The starting nanobody lay against a largely helical face of its target, a TfoX N-terminal domain-containing protein from Alphaproteobacteria. All structures and effects on binding described here were computed by structure prediction, not measured.

Target: MAIDEELSARVRDRLEGLEGLGEKKMFGGLCFLVNGHMVVAVSRRKSGEGSYLFRIGKENADAAKKLGRSEPMVHGGRKMSGFYYVDADDVSDAHFEEWISVAVENAFSLPPKA

Starting nanobody: QWQLVESGGGLVQAGGSLRLSCTASGRHFSFYPFGWYRQTAGNEREWVAFITVYRVTKYADSVKGRFTISRDNAKNTVYLQMNSLKPEDTAVYYCARVKGRSPPLSNIDYWGQGTPVTVSS

Predicted structure:
């Protein structure tokens, strides 16, 4: 299992200095957290496609529609509210900034985890 | 440490317009919502307007349709365009960084120093 260092470094560099920032290895990727809440998970498929999984929260469904170029996360046939996949190789820098900003806002809106 | 500096306040006749600016120094401006608040002597600060990181806006009923909040992430600046001003809009106006997705005072972690606005009849 290998973490994509370039995609992870891009996210790490953007989040550098943010209070409460943490990282957690997960199967196939790296998860970035703020105050213990997921912001974005980064992974790359064996076929070469890079992926961001952003947690923007269920209250931000309208933001996901406006941002576009995303797919809601589905697990066991159920939509996981507030979680969206974005193709890391097809996202512009400006679009990435919008997604990560909404995800960070969401994490700050939640009570900190221990 | 973050700082917020408001400008653009002043004296204006009723029916007039002003544009307030709030310039932030600090990292990660685009990660935070911002709000405008106002205060008259002897009262608590009252919420006026709120803008999210994706530019969704909300307004207090008393200013809706007359005031517009906006942001320019490239300039680290939040604006409040105030049109059709009334004497009851007279207050010191503060911008604030919001930590969260809604503007109650408990969600504010940085305040500006304020810019006074006086609306004369």
């Amino acid at each position: 299992m290998a973490i994509d260092e370039e995609l992870s470094a891009r996210v790490r560099d953007r989040l550098e200095g943010l209070e409460g920032l943490g990282e957690k290895k997960m199967f196939g990727g790296l998860c970035f957290l703020v105050n213990g809440h997921m912001v974005v998970a980064v992974s790359r498929r064996k076929s070469g496609e890079g992926s961001y999984l952003f947690r923007i929260g269920k209250e931000n469904a309208d933001a996901a529609k406006k941002l576009g170029r995303s797919e809601p996360m589905v697990h066991g046939g159920r939509k996981m509210s507030g979680f969206y996949y974005v193709d890391a190789d097809d996202v512009s820098d400006a679009h990435f900034e919008e997604w990560i900003s909404v995800a960070v806002e969401n994490a700050f809106s939640l009570p900190p985890k221990a | 440490q973050w700082q917020l500096v408001e400008s653009g306040g002043g004296l204006v006749q009723a029916g007039g317009s002003l544009r307030l600016s709030c310039t932030a120094s600090g990292r990660h401006f685009s990660f935070y919502p911002f709000g405008w608040y106002r205060q008259t002597a002897g009262n608590e600060r009252e919420w006026v307007a709120f803008i999210t990181v994706y530019r969704v806006t909300k307004y207090a009923d008393s200013v809706k349709g007359r005031f517009t909040i906006s942001r320019d992430n490239a300039k680290n600046t939040v604006y409040l365009q105030m049109n059709s001003l009334k004497p009851e809009d007279t207050a010191v106006y503060y911008c604030a960084r919001v930590k969260g997705r809604s503007p109650p005072l408990s969600n504010i972690d940085y305040w500006g120093q304020g810019t006074p606005v006086t609306v004369s009849s």

With each chain numbered sequentially, CDR1 set F31 among the target's R14, L15, L18, I100, S101 and V104. CDR2 rested V53 on the helix bearing target E105, while CDR3 reached target F108 through K99, and E59, N106 and S109 through R101. Each variant was compared with its parent, the best design up to then.

## Variant 1: Y54A

Y54 in CDR2 lay against target A63, K66, L67 and V102. Y54A was predicted to be advantageous and became the parent. Alanine only grazed V102, but binder R55 gained a salt bridge to target E98, suggesting that removing the ring allowed a more useful charge pairing.

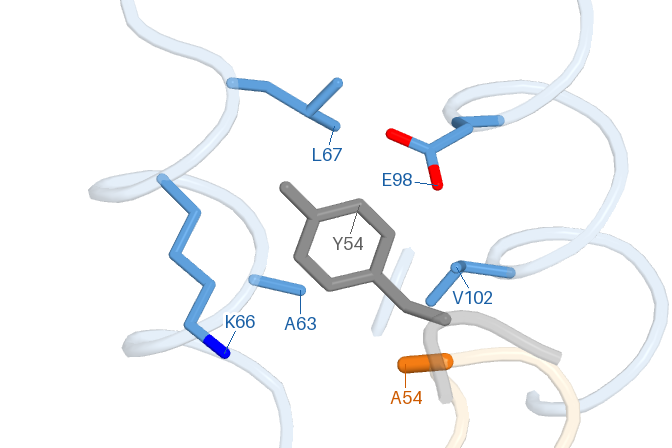
Y54A near A63, K66, L67, E98 and V102, with the old side chain gray, the new orange and target residues blue. Only one of the repeated predictions is pictured each time, with dashes for its possible hydrogen bonds; some don't hold up in repeat predictions, and the text doesn't count them.

## Variant 2: V53T

Binder V53 contacted target S101, V102 and E105, and its backbone hydrogen-bonded to E105. V53T was a poorer predicted binder. Threonine added a hydrogen bond to E105 but lost the other two contacts, and the R55 salt bridge disappeared. A hydroxyl probably suited this spot less than valine's methyl.

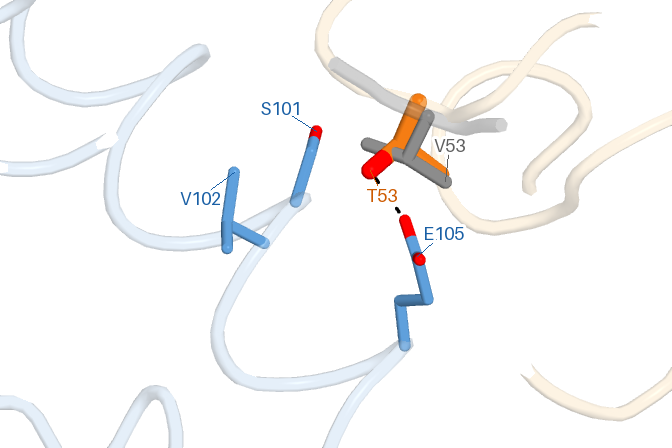
V53T beside target S101, V102 and E105.

## Variant 3: V53K

V53K put a long, charged side chain in place of the same helix-facing valine. It was computed to be strongly unfavorable. No reliable binding pose emerged; lysine may have fitted poorly despite the nearby target E105.

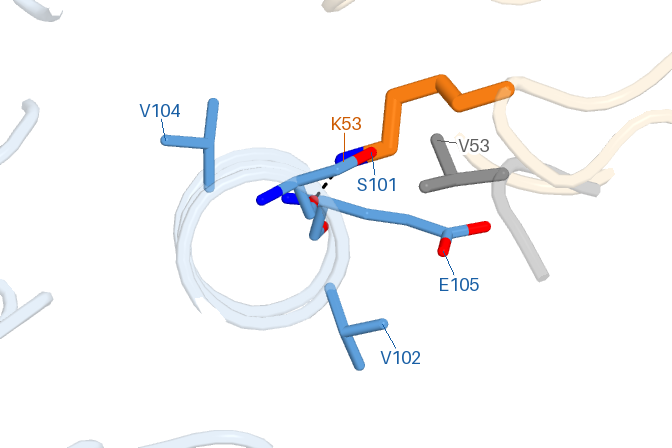
V53K with target S101, V102, V104 and E105.

## Variant 4: R27Q/Y32H

In CDR1, R27 hydrogen-bonded to the backbone of target E16, and Y32 leaned on target F108. R27Q/Y32H was predicted to be harmful. Glutamine only brushed E16 and G17. Histidine still met F108, but binder K99 lost both that ring and a salt bridge to target E19. Either mutation could have been responsible.

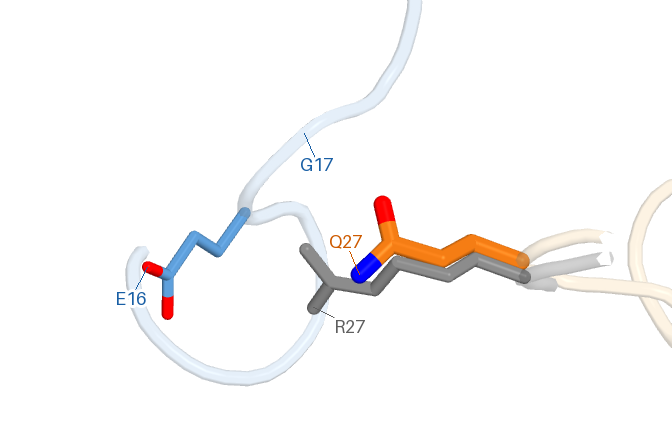
R27Q near target E16 and G17.

## Variant 5: G100I/R101E

In the parent's CDR3, G100 skimmed target E105, F108 and S109, while R101 formed a salt bridge with E105. G100I/R101E was a far poorer predicted binder and could not be placed with confidence. Charge repulsion and added bulk at a flexible glycine were both plausible causes.

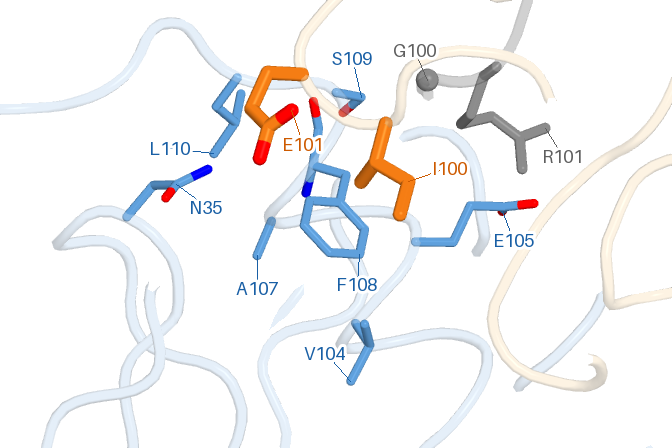
G100I/R101E laid onto the parent's pose, near target E105, F108 and S109.

## Variant 6: T52K

Binder T52 made only marginal contact with target E105. T52K was computed to be unfavorable. Lysine lay against E105 without forming a salt bridge, and binder H28 lost contact with target L15. Bringing opposite charges near each other was apparently not enough.

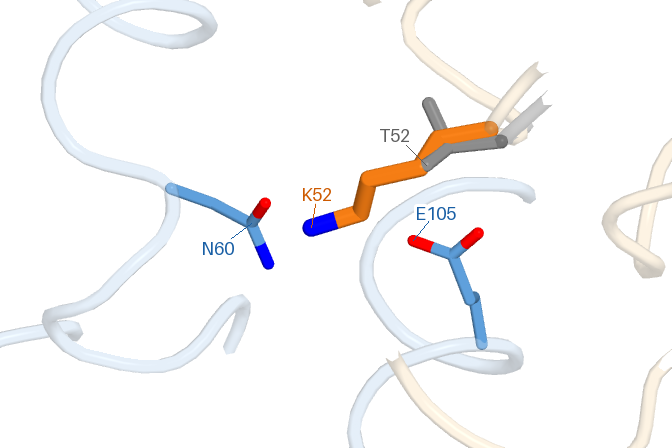
T52K beside target N60 and E105.

## Variant 7: P33Y/R101Y

Binder P33 and R101 both touched target E105, the arginine through a salt bridge. P33Y/R101Y was predicted to be severely damaging and gave no dependable pose. Two new rings may have crowded the helix, although their effects could not be separated.

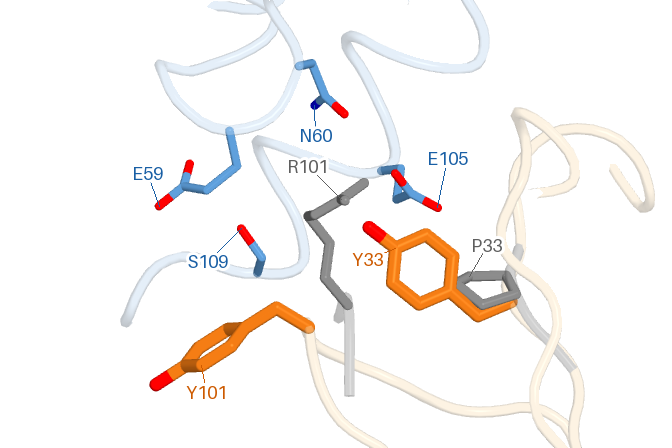
P33Y/R101Y laid onto the parent's pose, with target E59, N60, E105 and S109.

## Variant 8: H28V

Binder H28 hydrogen-bonded to target R14 and the E16 backbone, and rested on L15 and L18. H28V made a much poorer predicted binder. Its placement was uncertain, but a short, branched side chain could presumably supply neither the ring's surface nor its hydrogen bonds.

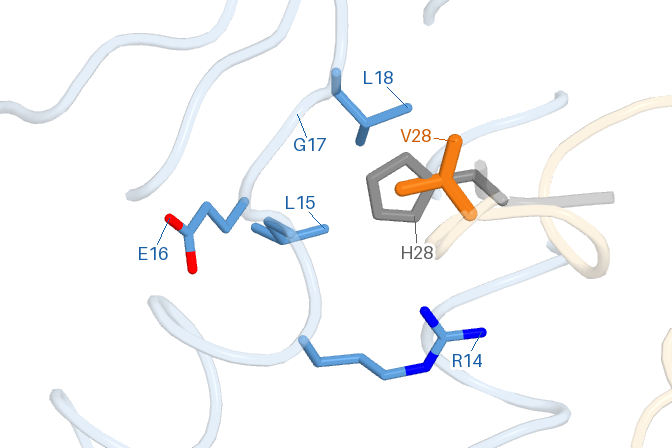
H28V alongside target R14 through L18.

## Variant 9: T52H

T52H placed a ring where the binder's threonine had grazed target E105. The mutation was predicted to be very harmful. Histidine hydrogen-bonded to E105, but the backbone bond from binder V53 to that residue was lost, as was the K99 salt bridge. The new bond may have displaced a more valuable one.

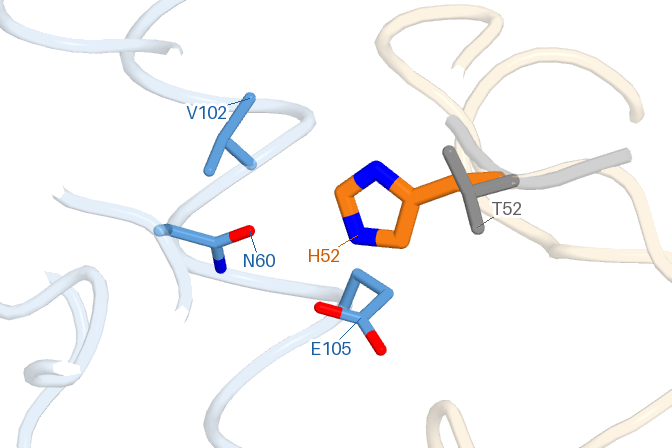
T52H near target N60, V102 and E105.

## Variant 10: Y32F

Y32F removed the hydroxyl from the binder ring resting on target F108. It was computed to be favorable and was carried forward. Phenylalanine kept F108 and also reached target L18, probably suiting these nonpolar neighbors better. Binder H28 shifted its R14 hydrogen bond to the backbone and exchanged contact with target L15 for G17.

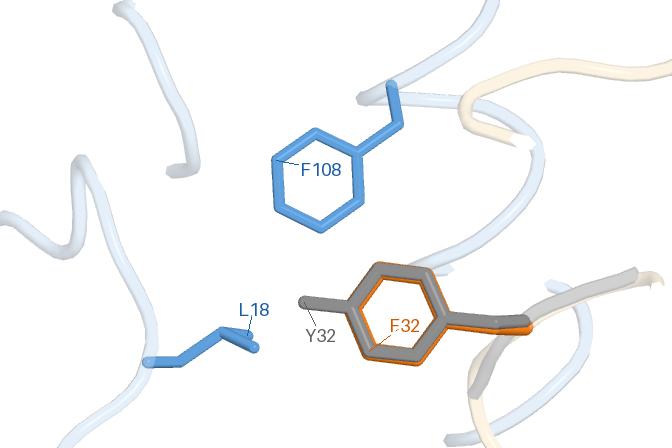
Y32F with target L18 and F108.

## Variant 11: F31G

Binder F31 nestled among target R14, L15, L18, I100, S101 and V104. Removing its side chain with F31G was predicted to be highly damaging. No convincing pose remained, consistent with the loss of a hydrophobic anchor between two helices.

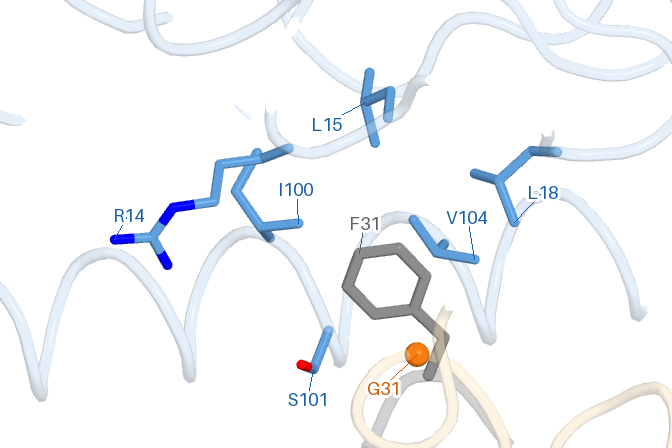
F31G amid target R14, L15, L18, I100, S101 and V104.

## Variant 12: H28W/S30T

Binder H28 touched target G17 and L18 and bonded to the R14 and E16 backbones, while S30 hydrogen-bonded to target R14 and S101. H28W/S30T was a better predicted binder and became the parent. Tryptophan covered G17 and L18 without the backbone bonds, and threonine kept both of serine's bonds. A broader ring or a less mobile hydroxyl might have helped, but neither mutation was tested alone.

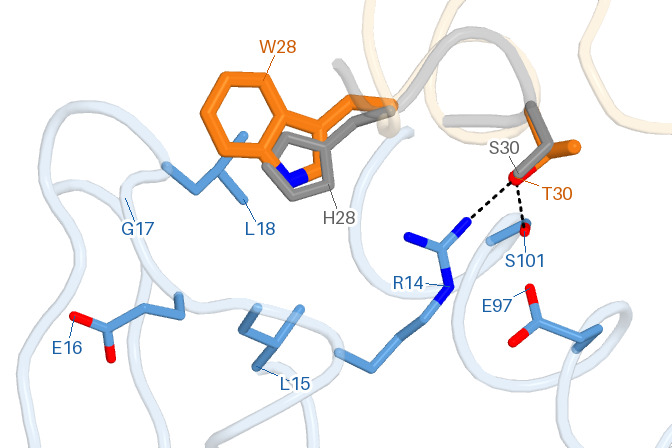
H28W/S30T near target R14, G17, L18 and S101.

## Variant 13: F31D/R101Y

Binder F31 filled its hydrophobic site, and R101 now formed salt bridges with target E59 and E105. F31D/R101Y was computed to be highly unfavorable. Aspartate paired with target R14 and bonded to S101 but abandoned L15, L18 and I100. Tyrosine hydrogen-bonded to target N60 and the N106 backbone, yet could form no salt bridges. The new polar contacts seemingly could not repay these losses.

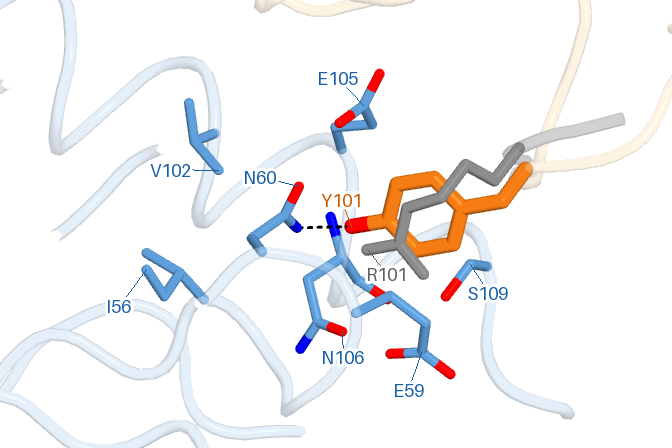
R101Y among target E59, N60, E105, N106 and S109.

## Variant 14: T30Q

Binder T30 hydrogen-bonded to target R14 and S101. Lengthening it with T30Q gave a far poorer predicted binder. Both bonds vanished, along with the K99 salt bridge, although binder W28 gained contact with target L15 and E16. Glutamine probably held its polar group too far out.

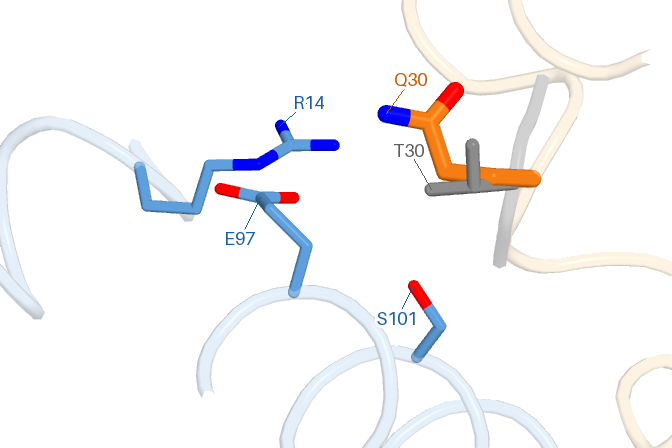
T30Q beside target R14, E97 and S101.

## Variant 15: V53F

V53F enlarged the binder valine seated on target S101, V102 and E105. It was predicted to be very damaging. The ring reached target E98 and the backbone bond survived, but binder R55 lost its salt bridge to E98, and K99 its bridge to E19. Size thus appeared to matter as well as hydrophobicity.

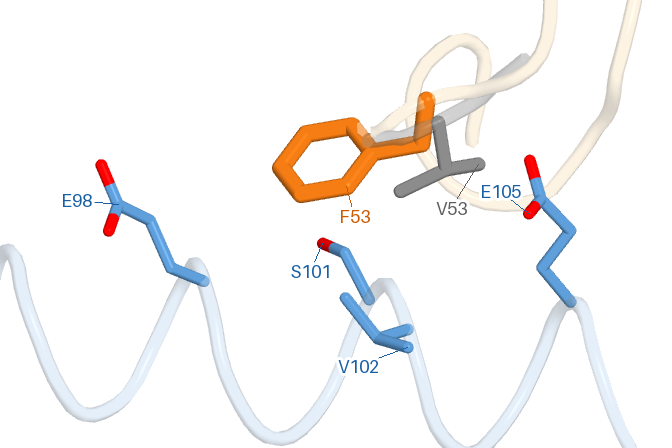
V53F against target E98, S101, V102 and E105.

## Variant 16: V53T/R101G

Binder V53 sat on that same patch, while R101 engaged target E59, E105, N106 and S109. Together, V53T/R101G was computed to be unfavorable. Threonine preserved valine's contacts this time, whereas glycine merely skimmed S109, and binder K99 left target E19 and F108. The losses centered on CDR3, though V53T had also been unfavorable alone.

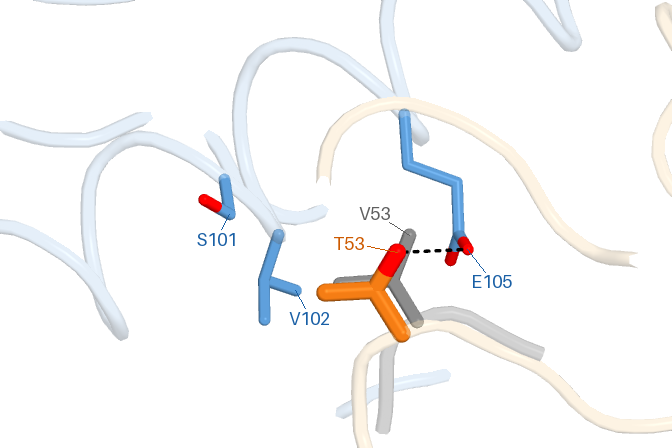
V53T near target S101, V102 and E105.

## Variant 17: P33I/T52E

Binder P33 rested on target E105, which T52 scarcely reached. P33I/T52E was predicted to be severely harmful. Isoleucine kept the contact and glutamate only brushed target N60, while the binder lost its V53 backbone bond and its R55 and K99 salt bridges. Altered loop shape or repulsion from E105 could have contributed.

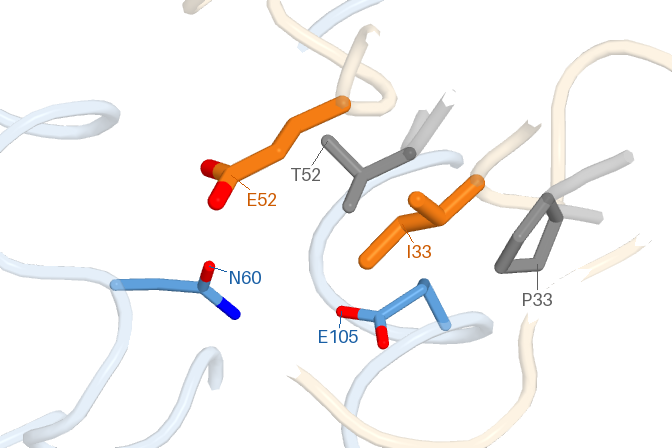
P33I/T52E with target N60 and E105.

## Variant 18: F32V

Binder F32 lay against target F108. With F32V, the nanobody was a much poorer predicted binder. Valine fell short of F108, binder K99 lost both its partners, and T30 lost its bond to target S101. The ring probably supported neighboring contacts as well as making its own.

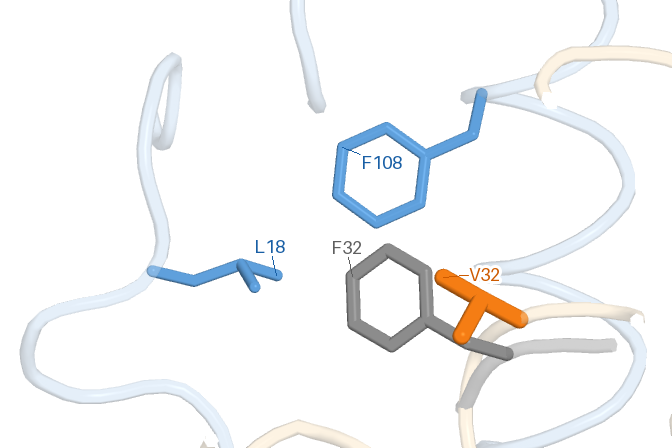
F32V near target L18 and F108.

## Variant 19: R101A

R101A shortened the binder arginine that paired with target E59 and E105 and hydrogen-bonded to N106. The mutation was predicted to be harmful. Alanine retained only a glancing contact with target S109, so the lost polar interactions were the likely cause.

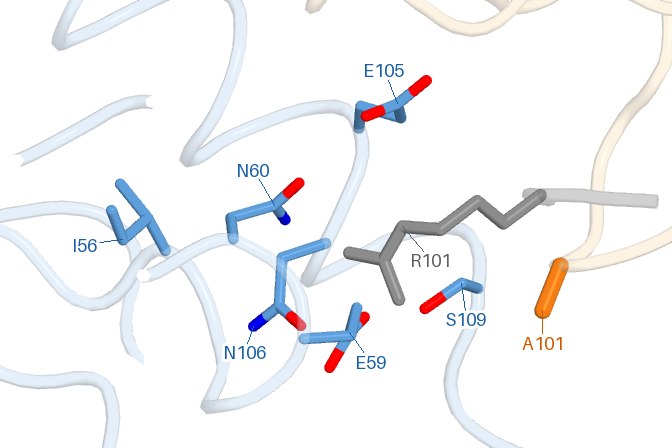
R101A amid target E59, E105, N106 and S109.

## The final design and the target's preferences

The best design was variant 12, carrying H28W/S30T/Y32F/Y54A. It was a far better predicted binder than the start, with a confidently modelled interface.

Final nanobody: QWQLVESGGGLVQAGGSLRLSCTASGRWFTFFPFGWYRQTAGNEREWVAFITVARVTKYADSVKGRFTISRDNAKNTVYLQMNSLKPEDTAVYYCARVKGRSPPLSNIDYWGQGTPVTVSS

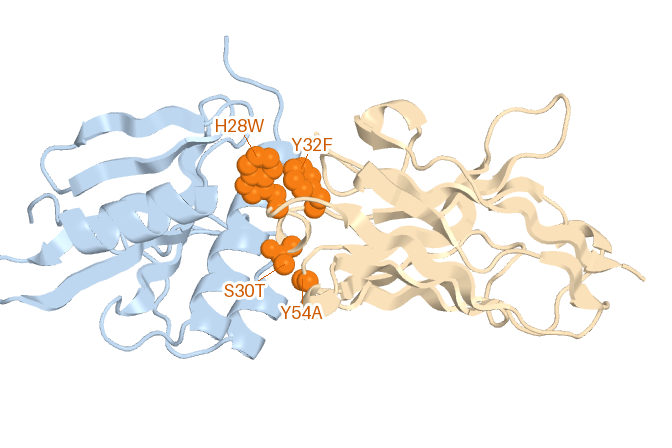
The final complex, with the target pale blue, the binder pale orange and the mutated side chains as orange spheres.

The predictions favored an aromatic CDR1, with F31 between the target's helices, F32 against F108 and W28 over G17 and L18. Beside these rings, a short hydroxyl-bearing residue at binder position 30 linked target R14 and S101. In CDR2 they favored compact side chains at T52, V53 and A54, with the V53 backbone bonded to target E105. Positive binder residues completed the interface: R55 paired with target E98, K99 with E19, and R101 with E59 and E105.

They disfavored stripping rings from CDR1, placing long or bulky side chains at positions 30, 52 or 53, making position 53 polar, and removing R101. New hydrogen bonds brought no predicted gain in variants that gave up established packing or salt bridges.